How does a small antibody domain hold on to a surface that is partly oily and partly charged? The site on this ester cyclase from Halobacteria mixes leucines, valines and aromatic rings with acidic side chains and an arginine, and much of it lies in loops. A binder has to cover the hydrophobic parts while leaving the polar groups either water or a partner.

The target sequence: MVTIGDENKELVRRVNDGLNEQSREVFAALHADDVVVHDGSEEIRGIDAALEHESELWTAFPDIHHTLETVLADGDEVAYRFTATGTHEGPFHGVPPTGRAFEITGHGSVRIEDGELAEVWLDYDALGMLRQLGVVDSPSE

The starting nanobody: QVQLQESGGGLVQAGGSLRLSCAASGNTFRINIMGWYRQAPGKEREFVAAITSGGDTGYADSVKGRFTISRDNAKNTVYLQMNSLKPEDTAVYYCASIFGSYWGQGTQVTVSS

Computed backbone of the complex, before any changes:
Amino acid sequence: MVTIGDENKELVRRVNDGLNEQSREVFAALHADDVVVHDGSEEIRGIDAALEHESELWTAFPDIHHTLETVLADGDEVAYRFTATGTHEGPFHGVPPTGRAFEITGHGSVRIEDGELAEVWLDYDALGMLRQLGVVDSPSE
Amino acid sequence: QVQLQESGGGLVQAGGSLRLSCAASGNTFRINIMGWYRQAPGKEREFVAAITSGGDTGYADSVKGRFTISRDNAKNTVYLQMNSLKPEDTAVYYCASIFGSYWGQGTQVTVSS
Repeated sequence: MVTIGDENKELVRRVNDGLNEQSREVFAALHADDVVVHDGSEEIRGIDAALEHESELWTAFPDIHHTLETVLADGDEVAYRFTATGTHEGPFHGVPPTGRAFEITGHGSVRIEDGELAEVWLDYDALGMLRQLGVVDSPSE
Repeated sequence: QVQLQESGGGLVQAGGSLRLSCAASGNTFRINIMGWYRQAPGKEREFVAAITSGGDTGYADSVKGRFTISRDNAKNTVYLQMNSLKPEDTAVYYCASIFGSYWGQGTQVTVSS
């Protein structure tokens, strides 16, 4: 028996696949036009801004990859744990490419409305990423 | 909303020093990583230095050993002490939240030979 939770989890997996394929078309198809993304303390409003943000990541980390580890659904919400990897080969927020790789973990959740992601919350190890890329020094090293 | 305001820029001779300040106001509770960027005319904006709320620092290679970033969390203020200034340090310096969307308006630093 297929539940709404099963369908919602599959939607999140399709979004993840589209991110790994760096597909603007899939991203736009699976997010609401007025999507809101909470990237830690930052807020990104609307599909155009969200695509611009993803495009910057794809440029900075051409091999970026997101692995969904745990995916849980309850009603119109899906929560997930993920691992992200990439190699810093392009400019990123004014930081020139370091050539270093990163591997971090994070969590996210989404609210789904009419078969699209309407709101996204992401929290991930941004400090760990900066340390791995050499942008800031590790305190114990 | 967060507002960032830079101050301390100006004209200085090569070899001189300047101290930039960045006052943060508004809902700053969740801003953990702050930094400085600079942009010279006709060039792309480049990273200069970053500091975490815990005091860890990082610097671009071009400024290591000459610039020191620090912060006063009680005052929500980040500082950039710039020593041994060179003409190539001439730029508009921007305070920003690292990986974030908050930017100051910029302060001009001009280093004369």

All structures and outcomes here are computed predictions, not measurements. Residues are numbered sequentially along each chain, without an antibody scheme. Each variant is made from, and compared with, the best design so far, the incumbent. At the start, the nanobody meets the target through its three binding loops, CDR1 to CDR3, and through framework residues Tyr37 and Phe47.

## Position 99

What happens if we change phenylalanine 99 to glycine? This CDR3 ring rests against the target's Phe92, His93 and Leu130.

Predicted binding is reduced, and the model can no longer place the nanobody reliably. Glycine has no side chain, so it probably leaves this patch uncovered and may also loosen the loop.

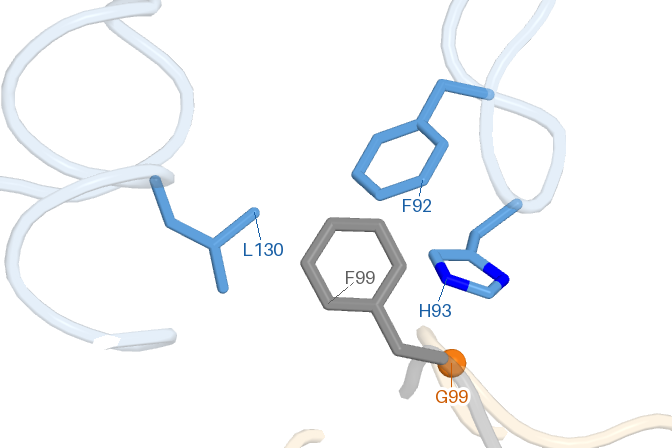
Phenylalanine 99 to glycine, with the old residue in gray, the new in orange, and target Phe92, His93 and Leu130 in blue. Each close-up shows one of several predicted models, with close polar atoms joined by dashes; only those that persist from model to model count as bonds in the text.

## Position 97

Serine 97, in CDR3, only grazes the target's Glu42. What comes of changing serine 97 to histidine?

Predicted binding is essentially unchanged. The larger side chain merely brushes target Ser41 instead, apparently finding no firm partner.

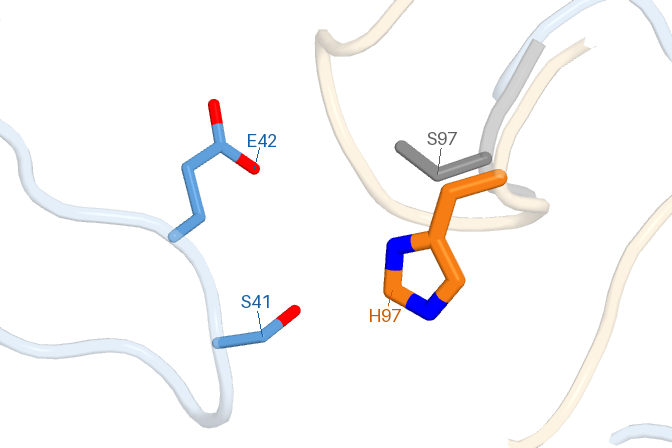
Serine 97 to histidine, beside target Ser41 and Glu42.

## Position 33

Does one methyl group matter? The mutation is isoleucine 33 to valine, where CDR1 lies against the target's Leu130.

The variant performs about as well as the incumbent in silico. Valine still reaches Leu130, which suggests that either branched side chain suffices.

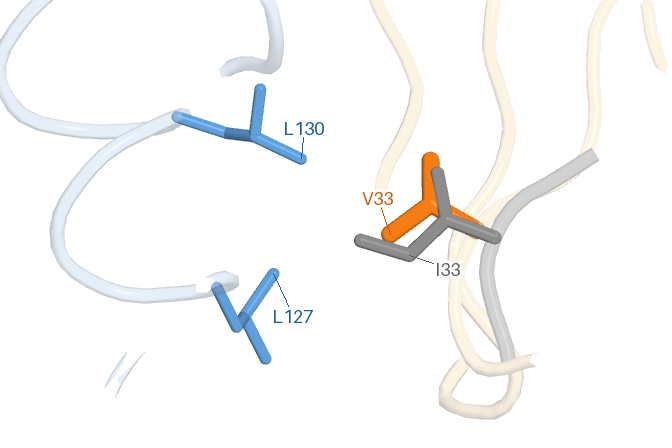
Isoleucine 33 to valine, with target Leu127 and Leu130.

## Position 100

CDR3 skims the target's acidic Glu42 at Gly100. What should we expect from glycine 100 to lysine?

The model sees little difference. The lysine settles against target His93 without forming a salt bridge. Elsewhere, binder Asp56 gains contact with target Val136 and Asp137, while binder Arg30 loses its salt bridge to target Asp123 and binder Phe47 leaves target Val135. These shifts may cancel.

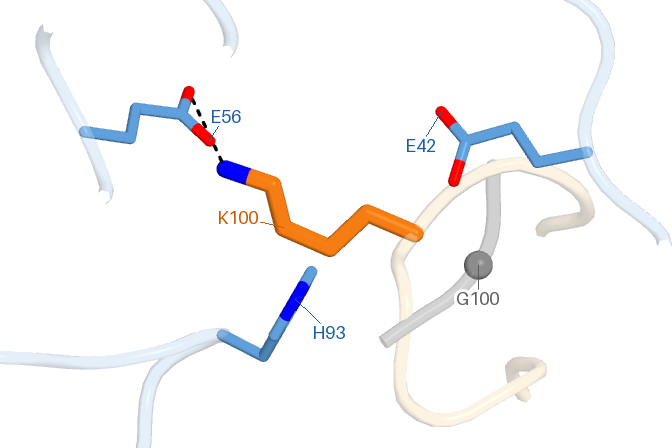
Glycine 100 to lysine, with target Glu42, Glu56 and His93.

## Positions 52, 58 and 101

What if we combine threonine 52 to serine, glycine 58 to alanine and serine 101 to lysine? In CDR2, Thr52 lightly touches target Leu127, and Gly58 skims target Val135 and Val136. In CDR3, Ser101 hydrogen-bonds to target Glu42 through both backbone and side chain.

This variant is less likely to bind, by the model, and has no dependable docked structure. With the mutations made together, we cannot single out a cause.

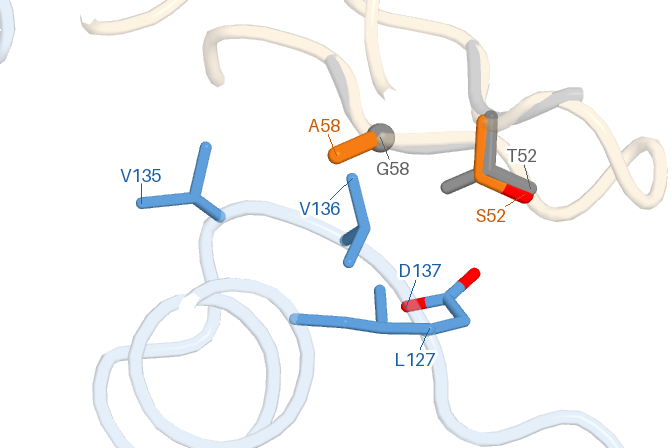
Glycine 58 to alanine and threonine 52 to serine, overlaid on the incumbent's pose near target Leu127, Val135, Val136 and Asp137.

## Position 102

The CDR3 residue Tyr102 leans on the target's Glu42. How does tyrosine 102 to leucine fare?

Predicted binding stays about level. Leucine makes no lasting contact, and binder Arg30 loses its salt bridge to target Asp123, so neither the ring nor that bridge seems essential.

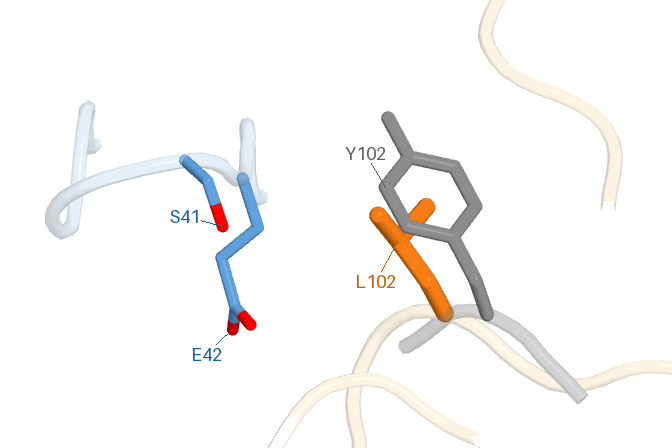
Tyrosine 102 to leucine, near target Ser41 and Glu42.

## Position 59

And the same exchange in CDR2, tyrosine 59 to leucine, where the old residue just reaches the target's Val135?

This is expected to make little difference. Leucine is equally marginal against Val135, as might be expected at the edge of an interface, and the binder's Arg30 bridge again disappears.

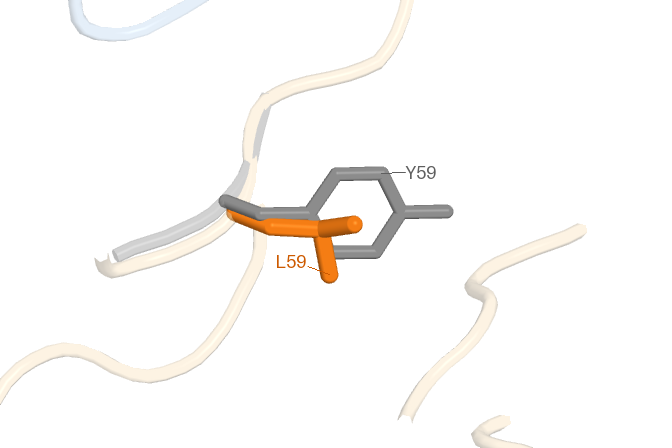
Tyrosine 59 to leucine, with no target residue near enough to draw.

## Position 99, with a hydroxyl

What does a small polar group do where a ring meets target Phe92, His93 and Leu130? Take phenylalanine 99 to serine.

The result is a poorer predicted binder whose placement is uncertain. Like glycine, serine probably cannot supply the broad hydrophobic face that fits here. The starting design is still the incumbent.

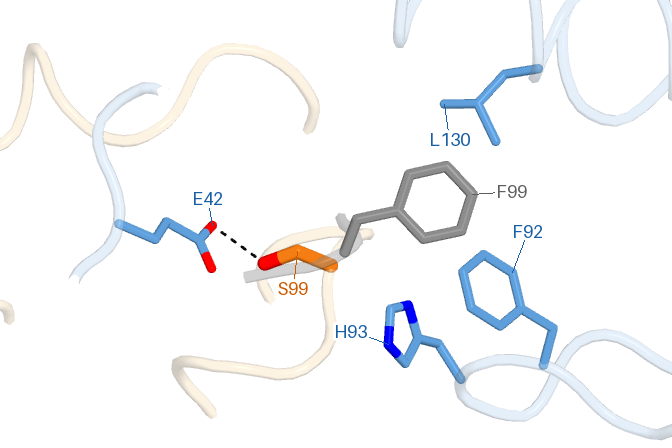
Phenylalanine 99 to serine, with target Glu42, Phe92, His93 and Leu130.

## Position 54

Gly54 in CDR2 has no consistent contact with the target. What follows from glycine 54 to leucine?

Predicted binding is improved, and this becomes the incumbent. Leucine lies against Leu127 on a target helix, plausibly shielding hydrophobic surface from water. Binder Asp56 also gains contact with target Val136 and Asp137 and a hydrogen bond to the Ser138 backbone, although binder Phe47 and Ile98 part from target Val135 and Leu130, respectively.

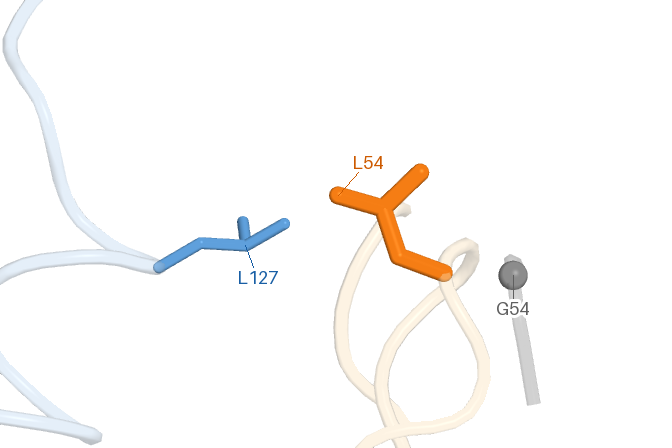
Glycine 54 to leucine, beside target Leu127.

## Position 101

In this incumbent, binder Ser101 only brushes target Glu42. What does serine 101 to lysine do alone?

It leaves predicted binding about the same and is not kept. Lysine lies along Glu42 without a salt bridge, a reminder that neighbouring opposite charges need not pair.

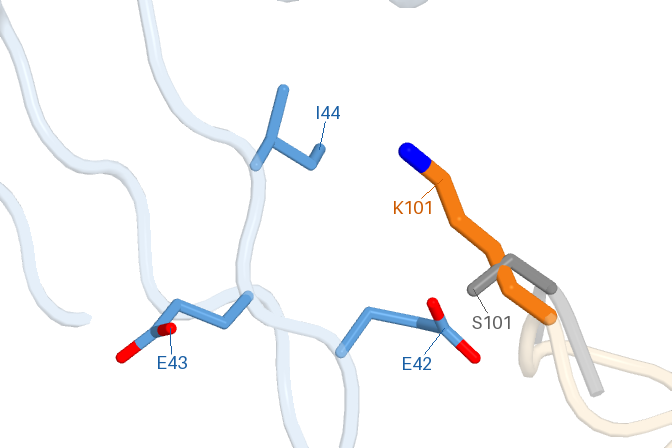
Serine 101 to lysine, with target Glu42, Glu43 and Ile44.

## Positions 53, 57 and 101

What about serine 53 to isoleucine, threonine 57 to glutamine and serine 101 to lysine together? The serines graze target Leu127 and Glu42, respectively, while Thr57 in CDR2 hydrogen-bonds to target Asp137, backbone to backbone.

The variant outperforms the incumbent in silico, and all three mutations carry forward. Ile53 still only grazes Leu127, Gln57 keeps the backbone bond, and Lys101 has no stable partner. Binder Asp56 now presses against target Arg131, while binder Arg30 loses its bridge to target Asp123. These contacts do not clearly explain the gain.

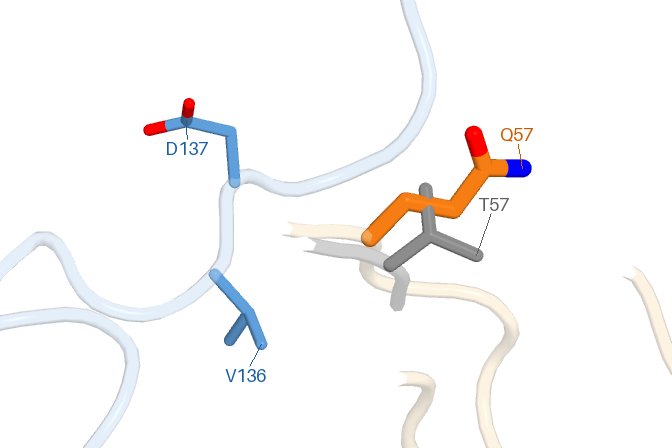
Threonine 57 to glutamine, with target Val136 and Asp137.

## Position 99, with a branched chain

Binder Phe99 now touches target Ala126 as well as Phe92, His93 and Leu130. How does phenylalanine 99 to isoleucine, which keeps the position hydrophobic, compare?

Predicted binding is sharply reduced, and no convincing arrangement of the complex emerges. Taken with glycine and serine, this suggests that the patch needs the ring's size and flat shape, beyond simple hydrophobicity.

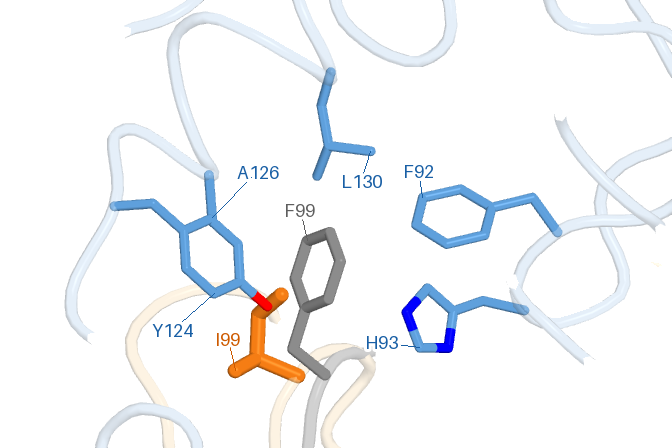
Phenylalanine 99 to isoleucine, among target Phe92, His93, Tyr124, Ala126 and Leu130.

## Position 98

Next door in CDR3, Ile98 rests on target His93 and hydrogen-bonds to it through its own backbone. What is the effect of isoleucine 98 to valine?

The mutation is expected to hurt and is set aside. Valine holds no persistent contact, and binder Asp56 trades a hydrogen bond with target Ser138 for contact with Pro139. In this setting, the shorter side chain may seat the loop less securely.

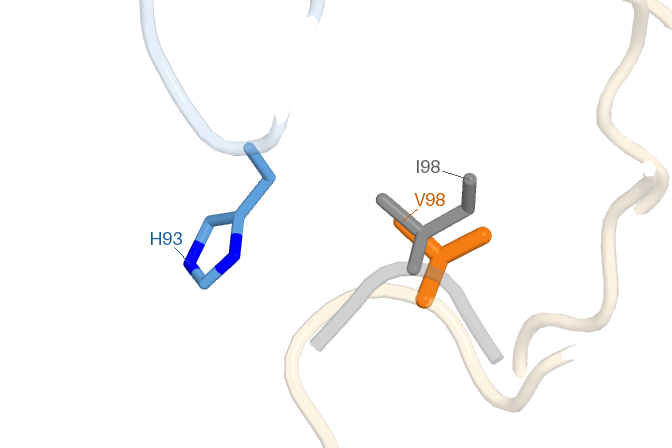
Isoleucine 98 to valine, beside target His93.

## Position 50

Ala50 in CDR2 scarcely reaches the target's Val136. What does the added bulk of alanine 50 to isoleucine bring?

We get a better predicted binder and a new incumbent. Isoleucine nestles against target Val135 and Val136, probably filling space that alanine leaves open. Binder Lys101 also gains a salt bridge to target Glu42. Some contacts lapse: binder Ile33 with target Ala126, binder Phe99 with target Leu130, and binder Asp56 with the target's Ser138 backbone.

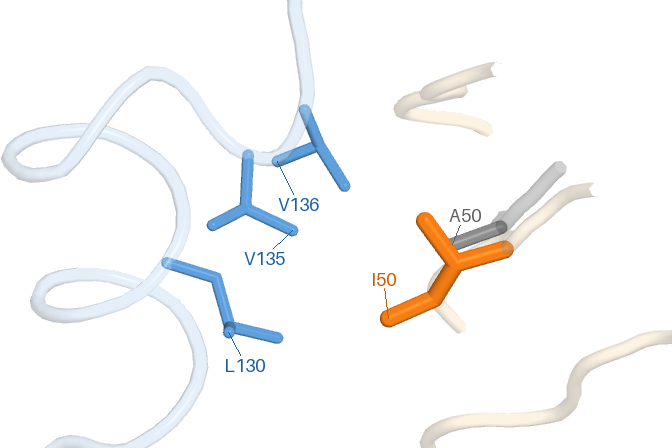
Alanine 50 to isoleucine, with target Leu130, Val135 and Val136.

## Positions 55, 56 and 100

How do glycine 55 to phenylalanine, aspartate 56 to asparagine and glycine 100 to aspartate act together? The glycines skim target Pro139 and Ser41, respectively. Asp56 in CDR2 forms a salt bridge with target Arg131 and lies against it and Val136 through Ser138.

The variant underperforms by a wide margin in silico. Phe55 finds no regular contact, and Asp100 hydrogen-bonds to Ser41. Asn56 touches Val136 and hydrogen-bonds to Arg131 and the Asp137 backbone, but the salt bridge is gone. Losing that charge pair, or adding an acid near target Glu42, could be responsible, though no mutation is isolated here.

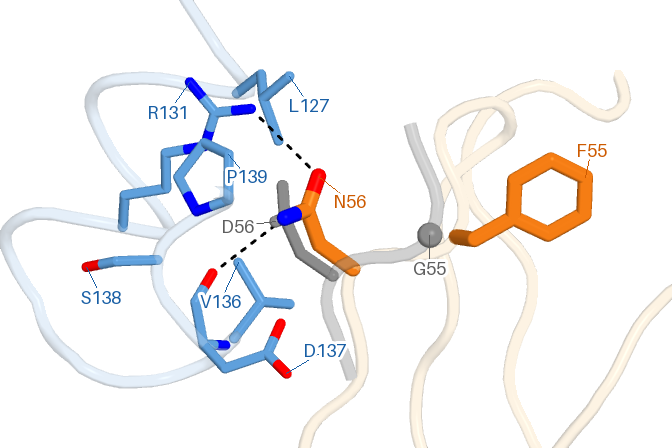
Aspartate 56 to asparagine and glycine 55 to phenylalanine, with target Leu127, Arg131 and Val136 through Pro139.

## Position 98, with Ile50 present

Binder Ile98 now rests on target His93 without the backbone hydrogen bond. What does isoleucine 98 to valine do in this incumbent?

This time predicted binding is improved, and the mutation is kept. Valine touches His93 and restores the backbone bond, although binder Ile50 loses contact with target Val136. The two backgrounds differ only at position 50, so Ile50 may shift the nanobody's seating enough to suit the smaller residue.

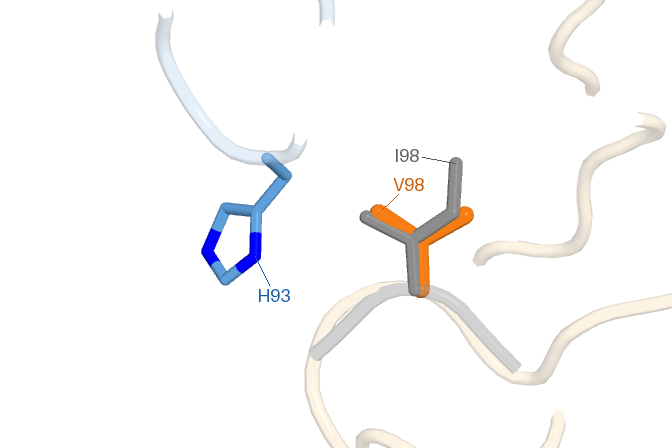
Isoleucine 98 to valine in the Ile50 background, beside target His93.

## What the predictions favor

That last variant is the best overall, a far better predicted binder than the start, with a confidently modelled interface. It carries Ile50, Ile53, Leu54, Gln57, Val98 and Lys101.

Its sequence: QVQLQESGGGLVQAGGSLRLSCAASGNTFRINIMGWYRQAPGKEREFVAIITILGDQGYADSVKGRFTISRDNAKNTVYLQMNSLKPEDTAVYYCASVFGKYWGQGTQVTVSS

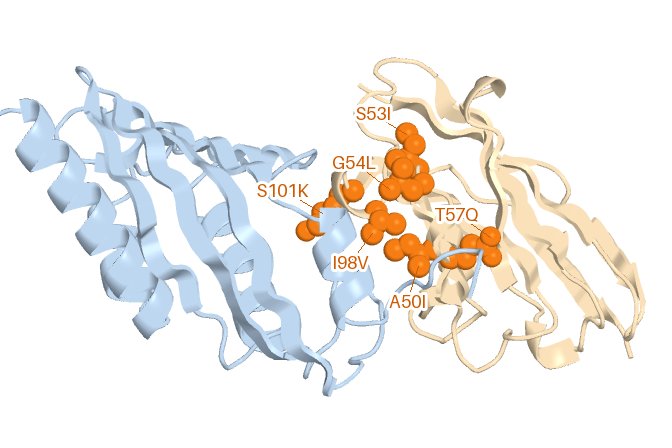
The final complex, with the target pale blue, the binder pale orange and the side chains that differ from the start as orange spheres.

So what does this target want? The predictions favor phenylalanine at binder position 99, set among target Phe92, His93, Tyr124, Ala126 and Leu130. They also favor aliphatic side chains in CDR2, with Leu54 on target Leu127 and Ile50 on target Val135. In CDR1, either isoleucine or valine at 33 covers target Leu130.

Polar contacts surround these. Binder Asp56 pairs with target Arg131, and binder Lys101 with target Glu42 and Glu56, though lysine alone brings no predicted gain when tried. The binder's backbone at 57 and 98 hydrogen-bonds to target Asp137 and His93, while framework Tyr37 and Phe47 hold the target loop from His93 to Pro96.

The predictions argue against small or branched replacements for the binder's Phe99 and, less certainly, against neutralizing Asp56 while adding bulk at 55 and an acid at 100. At binder position 98, whether they favor isoleucine or valine depends on the rest of the interface.